Interviewer: What is the target?

Designer: A helix-turn-helix transcriptional regulator from Mucilaginibacter, possibly just one domain of it. The site is mostly helix and loop, mixing hydrophobic and charged side chains. All structures and changes in binding here are computed, not measured.

Interviewer: The target's sequence is: MANHKKAEFAATDQDLSMVAKALSHPARIAIMRILAQHKHFTCGEIVEILPLAQPTVSHHLKELMDARLITVAIDGKKSLYDVNWPTWNRYTAQFENMLSAINNAEQKVG

The starting nanobody, numbered sequentially rather than by an antibody scheme, is: QVQLVESGGGLVRPGGSLRLSCAASGSIDSIRLAGWYRQAPGKQRELVARILSSGTTYYADSVKGRFTISRDNAKNAVYLQMNSLKPEDTAVYYCNAWLLESLSYDYWGQGTQVTVSS

Co-folded model of the target and the binder:
Amino acid sequence: MANHKKAEFAATDQDLSMVAKALSHPARIAIMRILAQHKHFTCGEIVEILPLAQPTVSHHLKELMDARLITVAIDGKKSLYDVNWPTWNRYTAQFENMLSAINNAEQKVG
Amino acid sequence: QVQLVESGGGLVRPGGSLRLSCAASGSIDSIRLAGWYRQAPGKQRELVARILSSGTTYYADSVKGRFTISRDNAKNAVYLQMNSLKPEDTAVYYCNAWLLESLSYDYWGQGTQVTVSS
Repeated sequence: MANHKKAEFAATDQDLSMVAKALSHPARIAIMRILAQHKHFTCGEIVEILPLAQPTVSHHLKELMDARLITVAIDGKKSLYDVNWPTWNRYTAQFENMLSAINNAEQKVG
Repeated sequence: QVQLVESGGGLVRPGGSLRLSCAASGSIDSIRLAGWYRQAPGKQRELVARILSSGTTYYADSVKGRFTISRDNAKNAVYLQMNSLKPEDTAVYYCNAWLLESLSYDYWGQGTQVTVSS
């Protein structure tokens, strides 16, 4: 995301843009679905499921973490990834509000 | 087209045992990740156990020590041995699998009822 005009846009629009960018790759969508259904995965376990190289999976995990869609917890020597449910729930509510506002504008024009 | 078919459910008294089976049919090469989920009426579906192609397993805390997940790659089948069953285990049990042929899909069975009751 370009940050040069950050102050000119609403914070919710900036959040929506960040989430949309994070989800703009099918591998990242698959990772989110896996983590939503199967808790407490390591990167190595995700590599076992998806036919992607470990550096590619690590990159996708970093993109999702930067957007705060997932969290990492340390359990002994392992890094365990999970969905960041509070942030996910907030983002889906923001998307729903945006979609409703757009849909309502269609009704007024039509 | 891949279909997952669960079997082995039924009515059992508390303390009893059941063995659930999940067989994959159709065009299937390998199961990368398989799991058992359960859903009680009015509740969200929850993960019970999973097994990776490496044999690595995970169990929900509520079933650790009582349930064992296993797989038979030659038969394309996944099993859930359920021992020391409690009324709280009553639910529809679903098999779920991620297969080599698809990055974007997981597959679900239609479910098998397990009822633990006096």

What does S53I/Y105F do to this binder?

Designer: It is predicted to stabilize the complex and gives us the working design. Position 53 in CDR2 only grazes target E48, and 105 in CDR3 target R33, before and after. Both become more hydrophobic, but these contacts don't explain the gain.

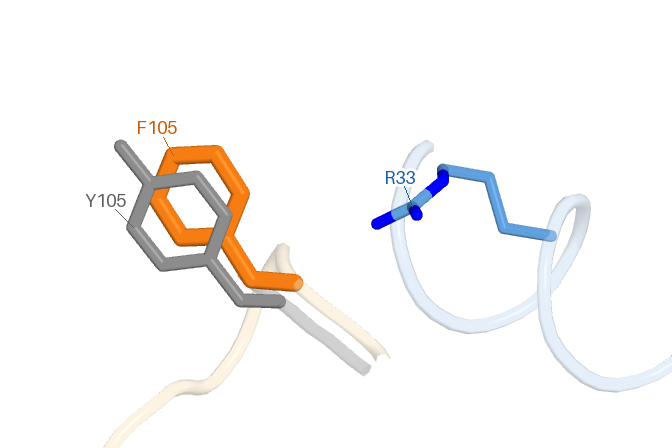
Y105F near target R33, with the old side chain gray, the new one orange and target residues blue. In every panel, a dashed line is a polar contact in that particular model; only those that persist from model to model count as bonds in the text.

Interviewer: What about L52F/Y58R/L103Y?

Designer: The step is predicted to destabilize the complex and is dropped. In CDR2, F52 keeps leucine's contacts with target E45, E48 and I49, while R58 gains a salt bridge to E45. But in CDR3, Y103 loses leucine's packing on target P51, and two neighboring CDR2 hydrogen bonds disappear, perhaps outweighing the gains.

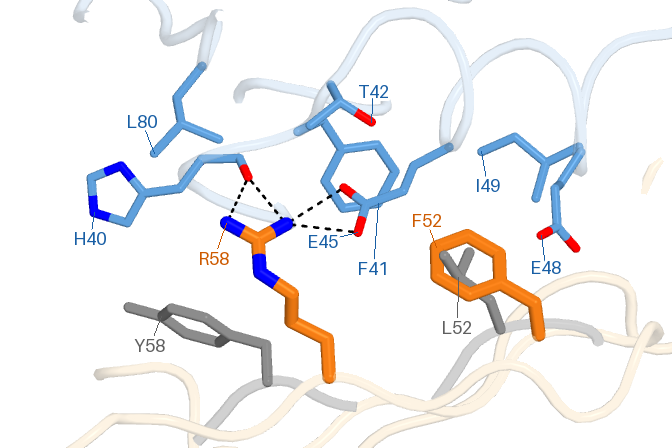
L52F/Y58R near target H40, E45, E48 and I49.

Interviewer: And L103D/D106E, in CDR3?

Designer: Predicted stability is essentially unchanged, so the working design stays. D103 leaves target P51, while the longer E106 trades a hydrogen bond to target Q37 for a salt bridge with R33. The effects may cancel.

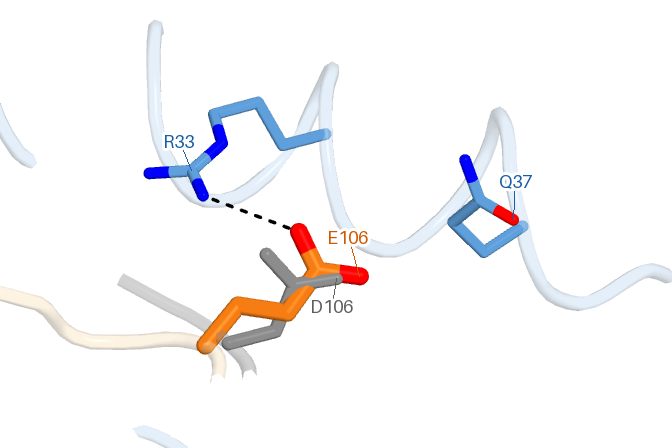
D106E beside target R33 and Q37.

Interviewer: How does R32Y/S104A fare?

Designer: It is predicted to destabilize the complex severely and is discarded. R32 in CDR1 hydrogen-bonds to target E48's backbone and rests against I49; the backbone of S104 in CDR3 bonds to target R33. The variant cannot be placed reliably, and either substitution could be responsible.

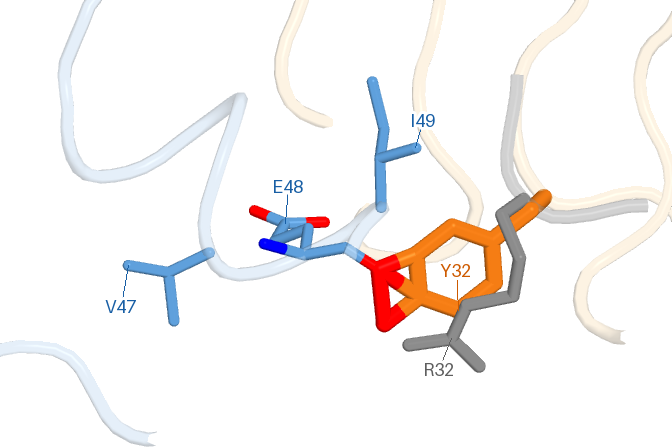
R32Y near target V47, E48 and I49.

Interviewer: What follows from R50E/T56K/N96Y?

Designer: A large predicted destabilization, with no dependable binding arrangement, so none is kept. R50 in CDR2 bonds to the backbone of target K39 and H40, whereas T56 in CDR2 and N96 in CDR3 make only glancing contact. Glutamate near target E45 might be repelled.

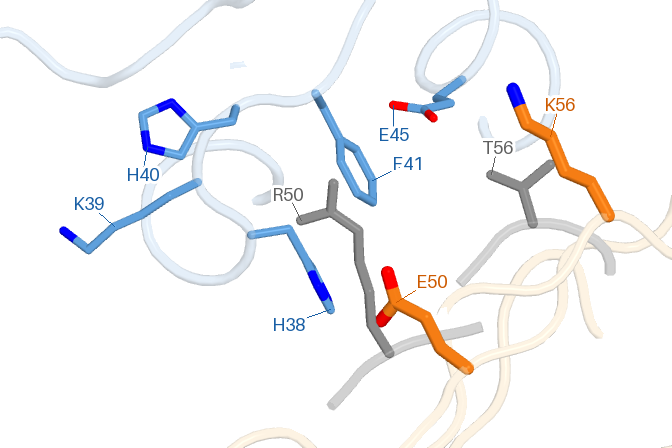
R50E/T56K near target K39, H40, F41 and E45.

Interviewer: And N96L alone?

Designer: That is predicted to destabilize the complex and is left out. Asparagine brushes target Q37 and H38; leucine packs against H38. This polar spot may prefer a side chain able to hydrogen-bond.

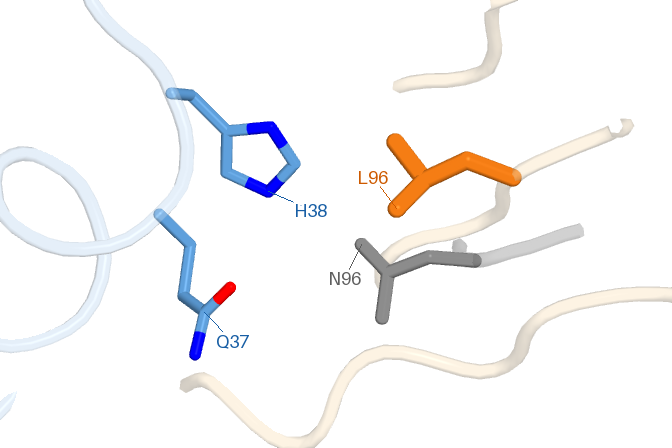
N96L beside target Q37 and H38.

Interviewer: What about R50Y/Y58W, in CDR2?

Designer: Predicted stability hardly moves, and the working design stands. Y50 gives up arginine's backbone hydrogen bonds but lies against target H38 and F41, while W58 shifts from target H40 to K39. Aromatic packing may compensate for the lost bonds.

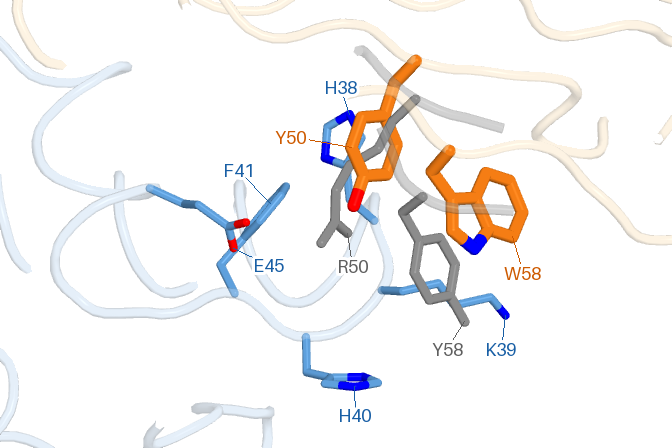
R50Y/Y58W near target H38, K39, H40 and F41.

Interviewer: What does W98F do?

Designer: This CDR3 substitution is predicted to stabilize the complex, and it joins the working design. Tryptophan contacts target R33, I34 and I49; phenylalanine exchanges R33 for L50. The smaller, wholly nonpolar ring probably fits this hydrophobic patch better.

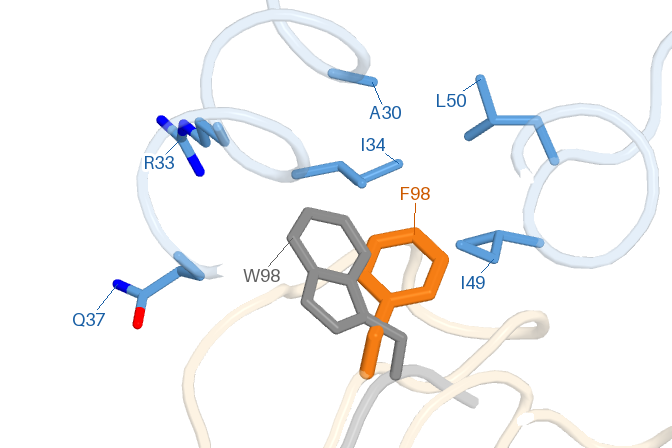
W98F among target R33, I34, I49 and L50.

Interviewer: And L33V, in CDR1?

Designer: Destabilization is predicted, so leucine stays. It spans target H38, F41 and I49, while the shorter valine misses F41. That lost reach plausibly matters, despite new hydrogen bonds elsewhere.

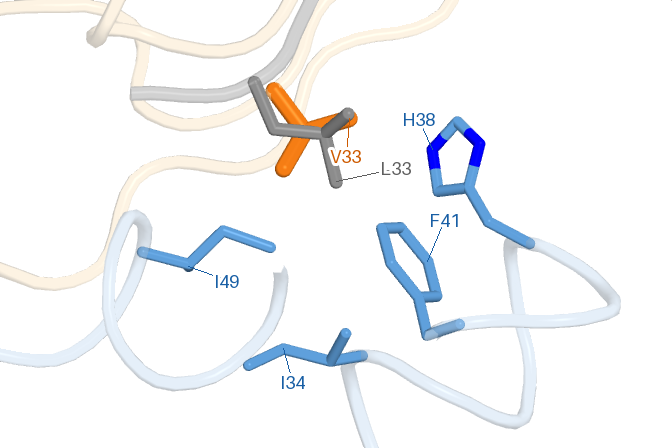
L33V near target H38, F41 and I49.

Interviewer: What comes of F98Y/S102R/D106E, all in CDR3?

Designer: The complex is predicted to be greatly destabilized, so the step is abandoned. Beforehand, F98 sits on target I34, I49 and L50, D106 bonds to target Q37, and S102 has no lasting contact. The variant has no trustworthy placement; burying tyrosine's hydroxyl is one possible cause.

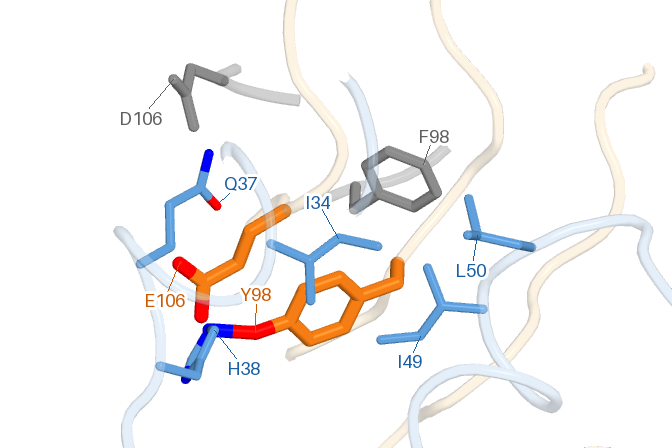
F98Y/D106E near target I34, Q37, I49 and L50.

Interviewer: And Y58W/L100Q/F105M?

Designer: These are predicted to destabilize the complex and are set aside. W58 loses tyrosine's contact with target H40. In CDR3, Q100 leaves target P51, and M105 merely skims target R33 where phenylalanine packs against R33 and I34. Any of these losses could contribute.

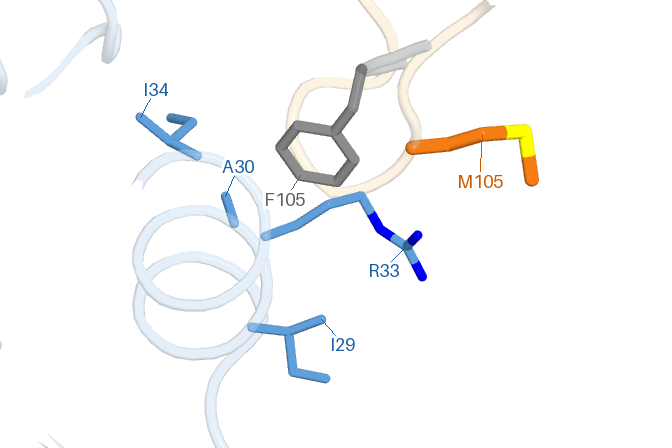
F105M near target A30, R33 and I34.

Interviewer: How about F105W?

Designer: Phenylalanine stays, because tryptophan is predicted to destabilize the complex. The larger ring retains target R33 but loses I34, suggesting that it fits the hydrophobic surface less well.

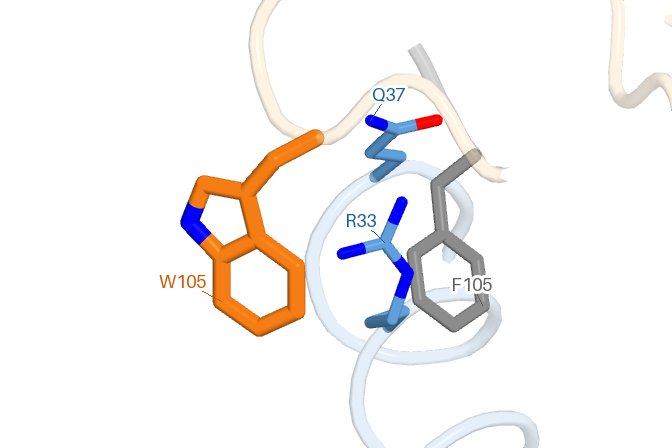
F105W near target R33 and Q37, with the old binder laid onto the new pose.

Interviewer: What does R50K/T56S/L103N give?

Designer: A steep predicted loss of stability, so nothing carries forward. K50 keeps arginine's salt bridge with target E45 but not its backbone bonds or packing on H38 and F41. S56 loses threonine's faint contacts, and N103 leaves target P51. Other binder contacts with target Q37 and H38 also vanish, suggesting broad loosening.

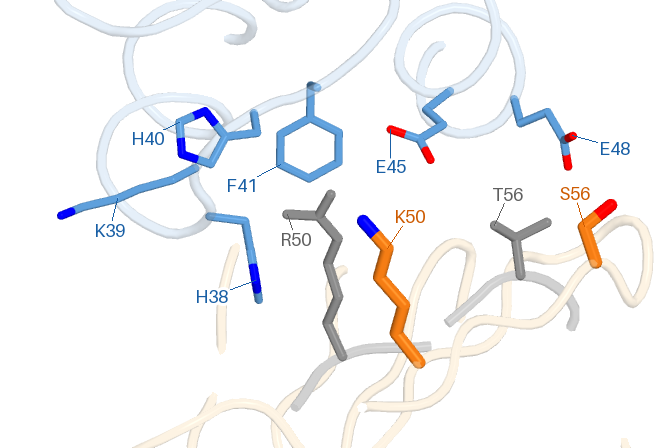
R50K/T56S near target H38, F41, E45 and E48.

Interviewer: And R50G/T56K/S102R?

Designer: Together they are predicted to stabilize the complex, and all enter the working design. Glycine surrenders nearly all of R50's contacts, but K56 now forms a salt bridge with target E45, despite lying near the like-charged target K78. Binder Y58 gains a hydrogen bond and packing with target H38, perhaps using the vacated room. R102, like serine, has no persistent contact. Credit cannot be divided.

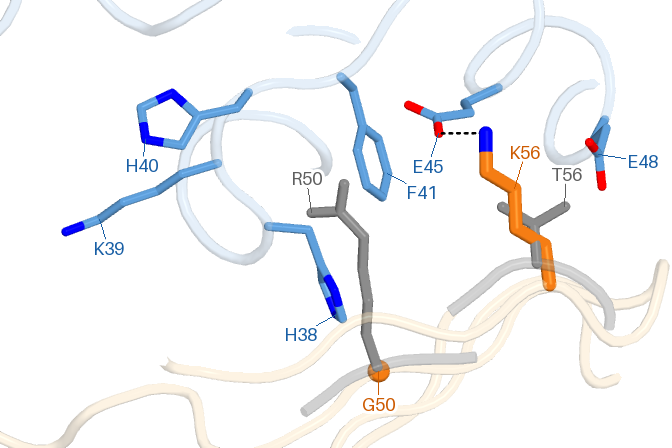
R50G/T56K near target H38, F41 and E45.

Interviewer: What does F105W do in this background?

Designer: It is predicted to destabilize the complex sharply and is rejected. F105 now contacts target R33, I34, Q37 and H38; tryptophan keeps only the first two. A more extensively packed ring may be harder to replace.

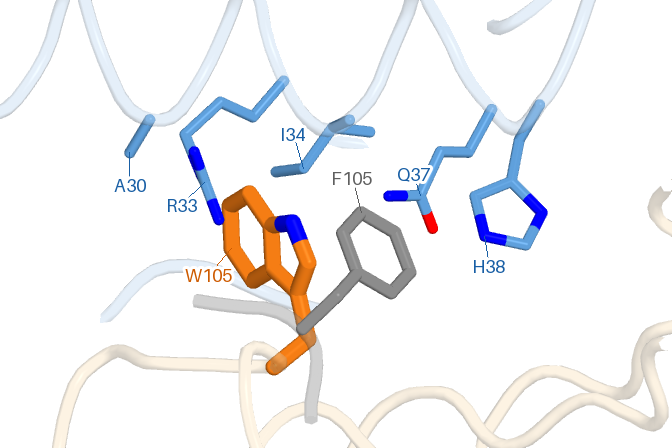
F105W among target R33, I34, Q37 and H38.

Interviewer: And Y58K/L103R/F105Y?

Designer: The prediction is a destabilized complex, so the working design is unchanged. K58 trades tyrosine's contacts with target H38 for bonds to the K39 and H40 backbone and a salt bridge with E45. R103 still rests on target P51. Y105 retains only target R33, and that lost packing may outweigh the polar gains.

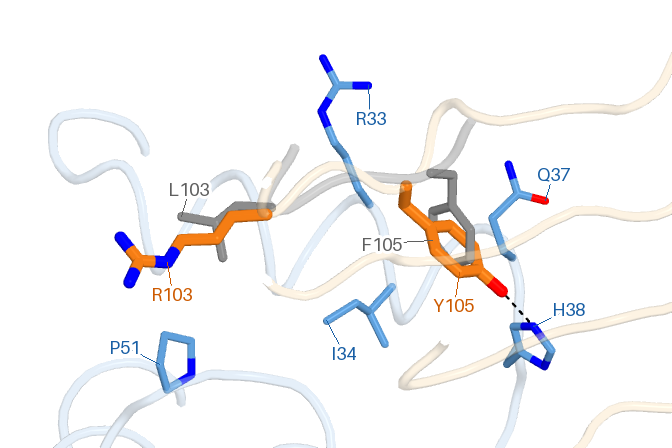
F105Y/L103R near target R33, I34 and P51.

Interviewer: What about I28V/D106E?

Designer: The pair is predicted to stabilize the complex and is carried forward. Position 28 in CDR1 stays clear of the target. D106 has no regular contact here, whereas glutamate, one carbon longer, forms a salt bridge with target R33 and a hydrogen bond to Q37. That is the likelier source of the gain, though it isn't isolated.

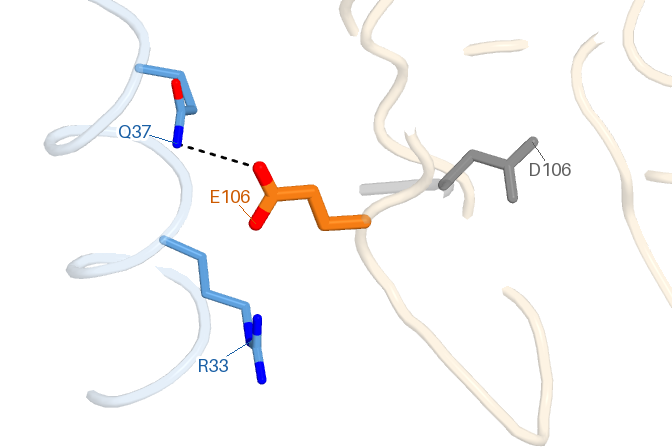
D106E beside target R33 and Q37.

Interviewer: And L52N/N96S?

Designer: They are predicted to destabilize the complex drastically and are not kept. L52 lies against target F41, E45 and I49, while N96 only brushes target Q37 and H38. No credible arrangement emerges for the variant, possibly because asparagine cannot replace leucine's hydrophobic packing.

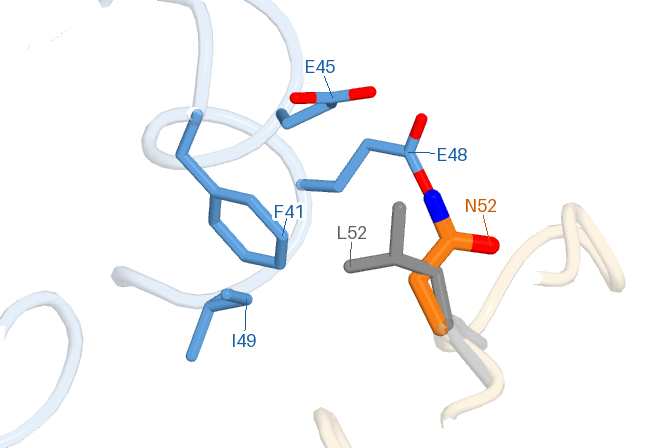
L52N near target F41, E45 and I49, with the variant laid onto the earlier design's pose.

Interviewer: Which design is best overall?

Designer: The one carrying I28V/R50G/S53I/T56K/W98F/S102R/Y105F/D106E. Its complex is predicted to be far more stable than the starting one, with a confidently modelled interface.

Its sequence is: QVQLVESGGGLVRPGGSLRLSCAASGSVDSIRLAGWYRQAPGKQRELVAGILISGKTYYADSVKGRFTISRDNAKNAVYLQMNSLKPEDTAVYYCNAFLLERLSFEYWGQGTQVTVSS

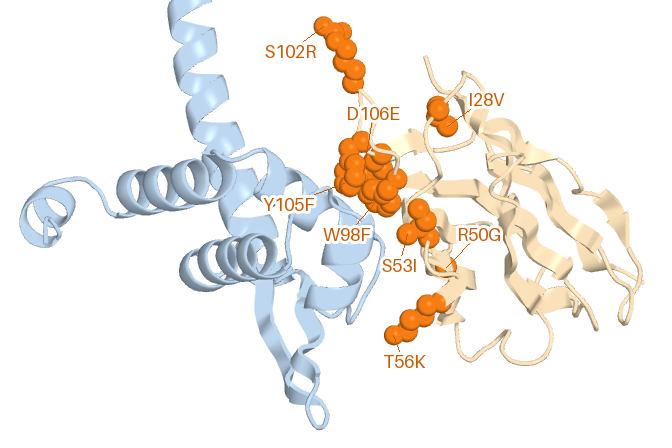
The final complex, with the target pale blue, the binder pale orange and side chains that differ from the start as orange spheres.

Interviewer: So what does this target want from a binder?

Designer: The predictions favor well-fitted hydrophobic side chains in the middle. That means phenylalanines at binder 98 and 105, together covering target A30, R33, I34, Q37, I49 and L50, and leucines at 33 and 52 against target F41 and I49, with binder L100 on target P51.

Around them, they favor matched polar partners: binder E106 for target R33 and Q37, K56 and Y58 for target E45, R32 and S54 for target E48, and framework Y37 for target Q37's backbone. Binder 50 can be glycine, at least alongside K56 and R102.

They disfavor tryptophan at 98 or 105, valine at 33 and leucine at 96. Hydroxyls on the two phenylalanines and a polar residue at 52 also look unfavorable, though these appear only alongside other substitutions. A new salt bridge is no guarantee of a predicted gain when packing is lost elsewhere.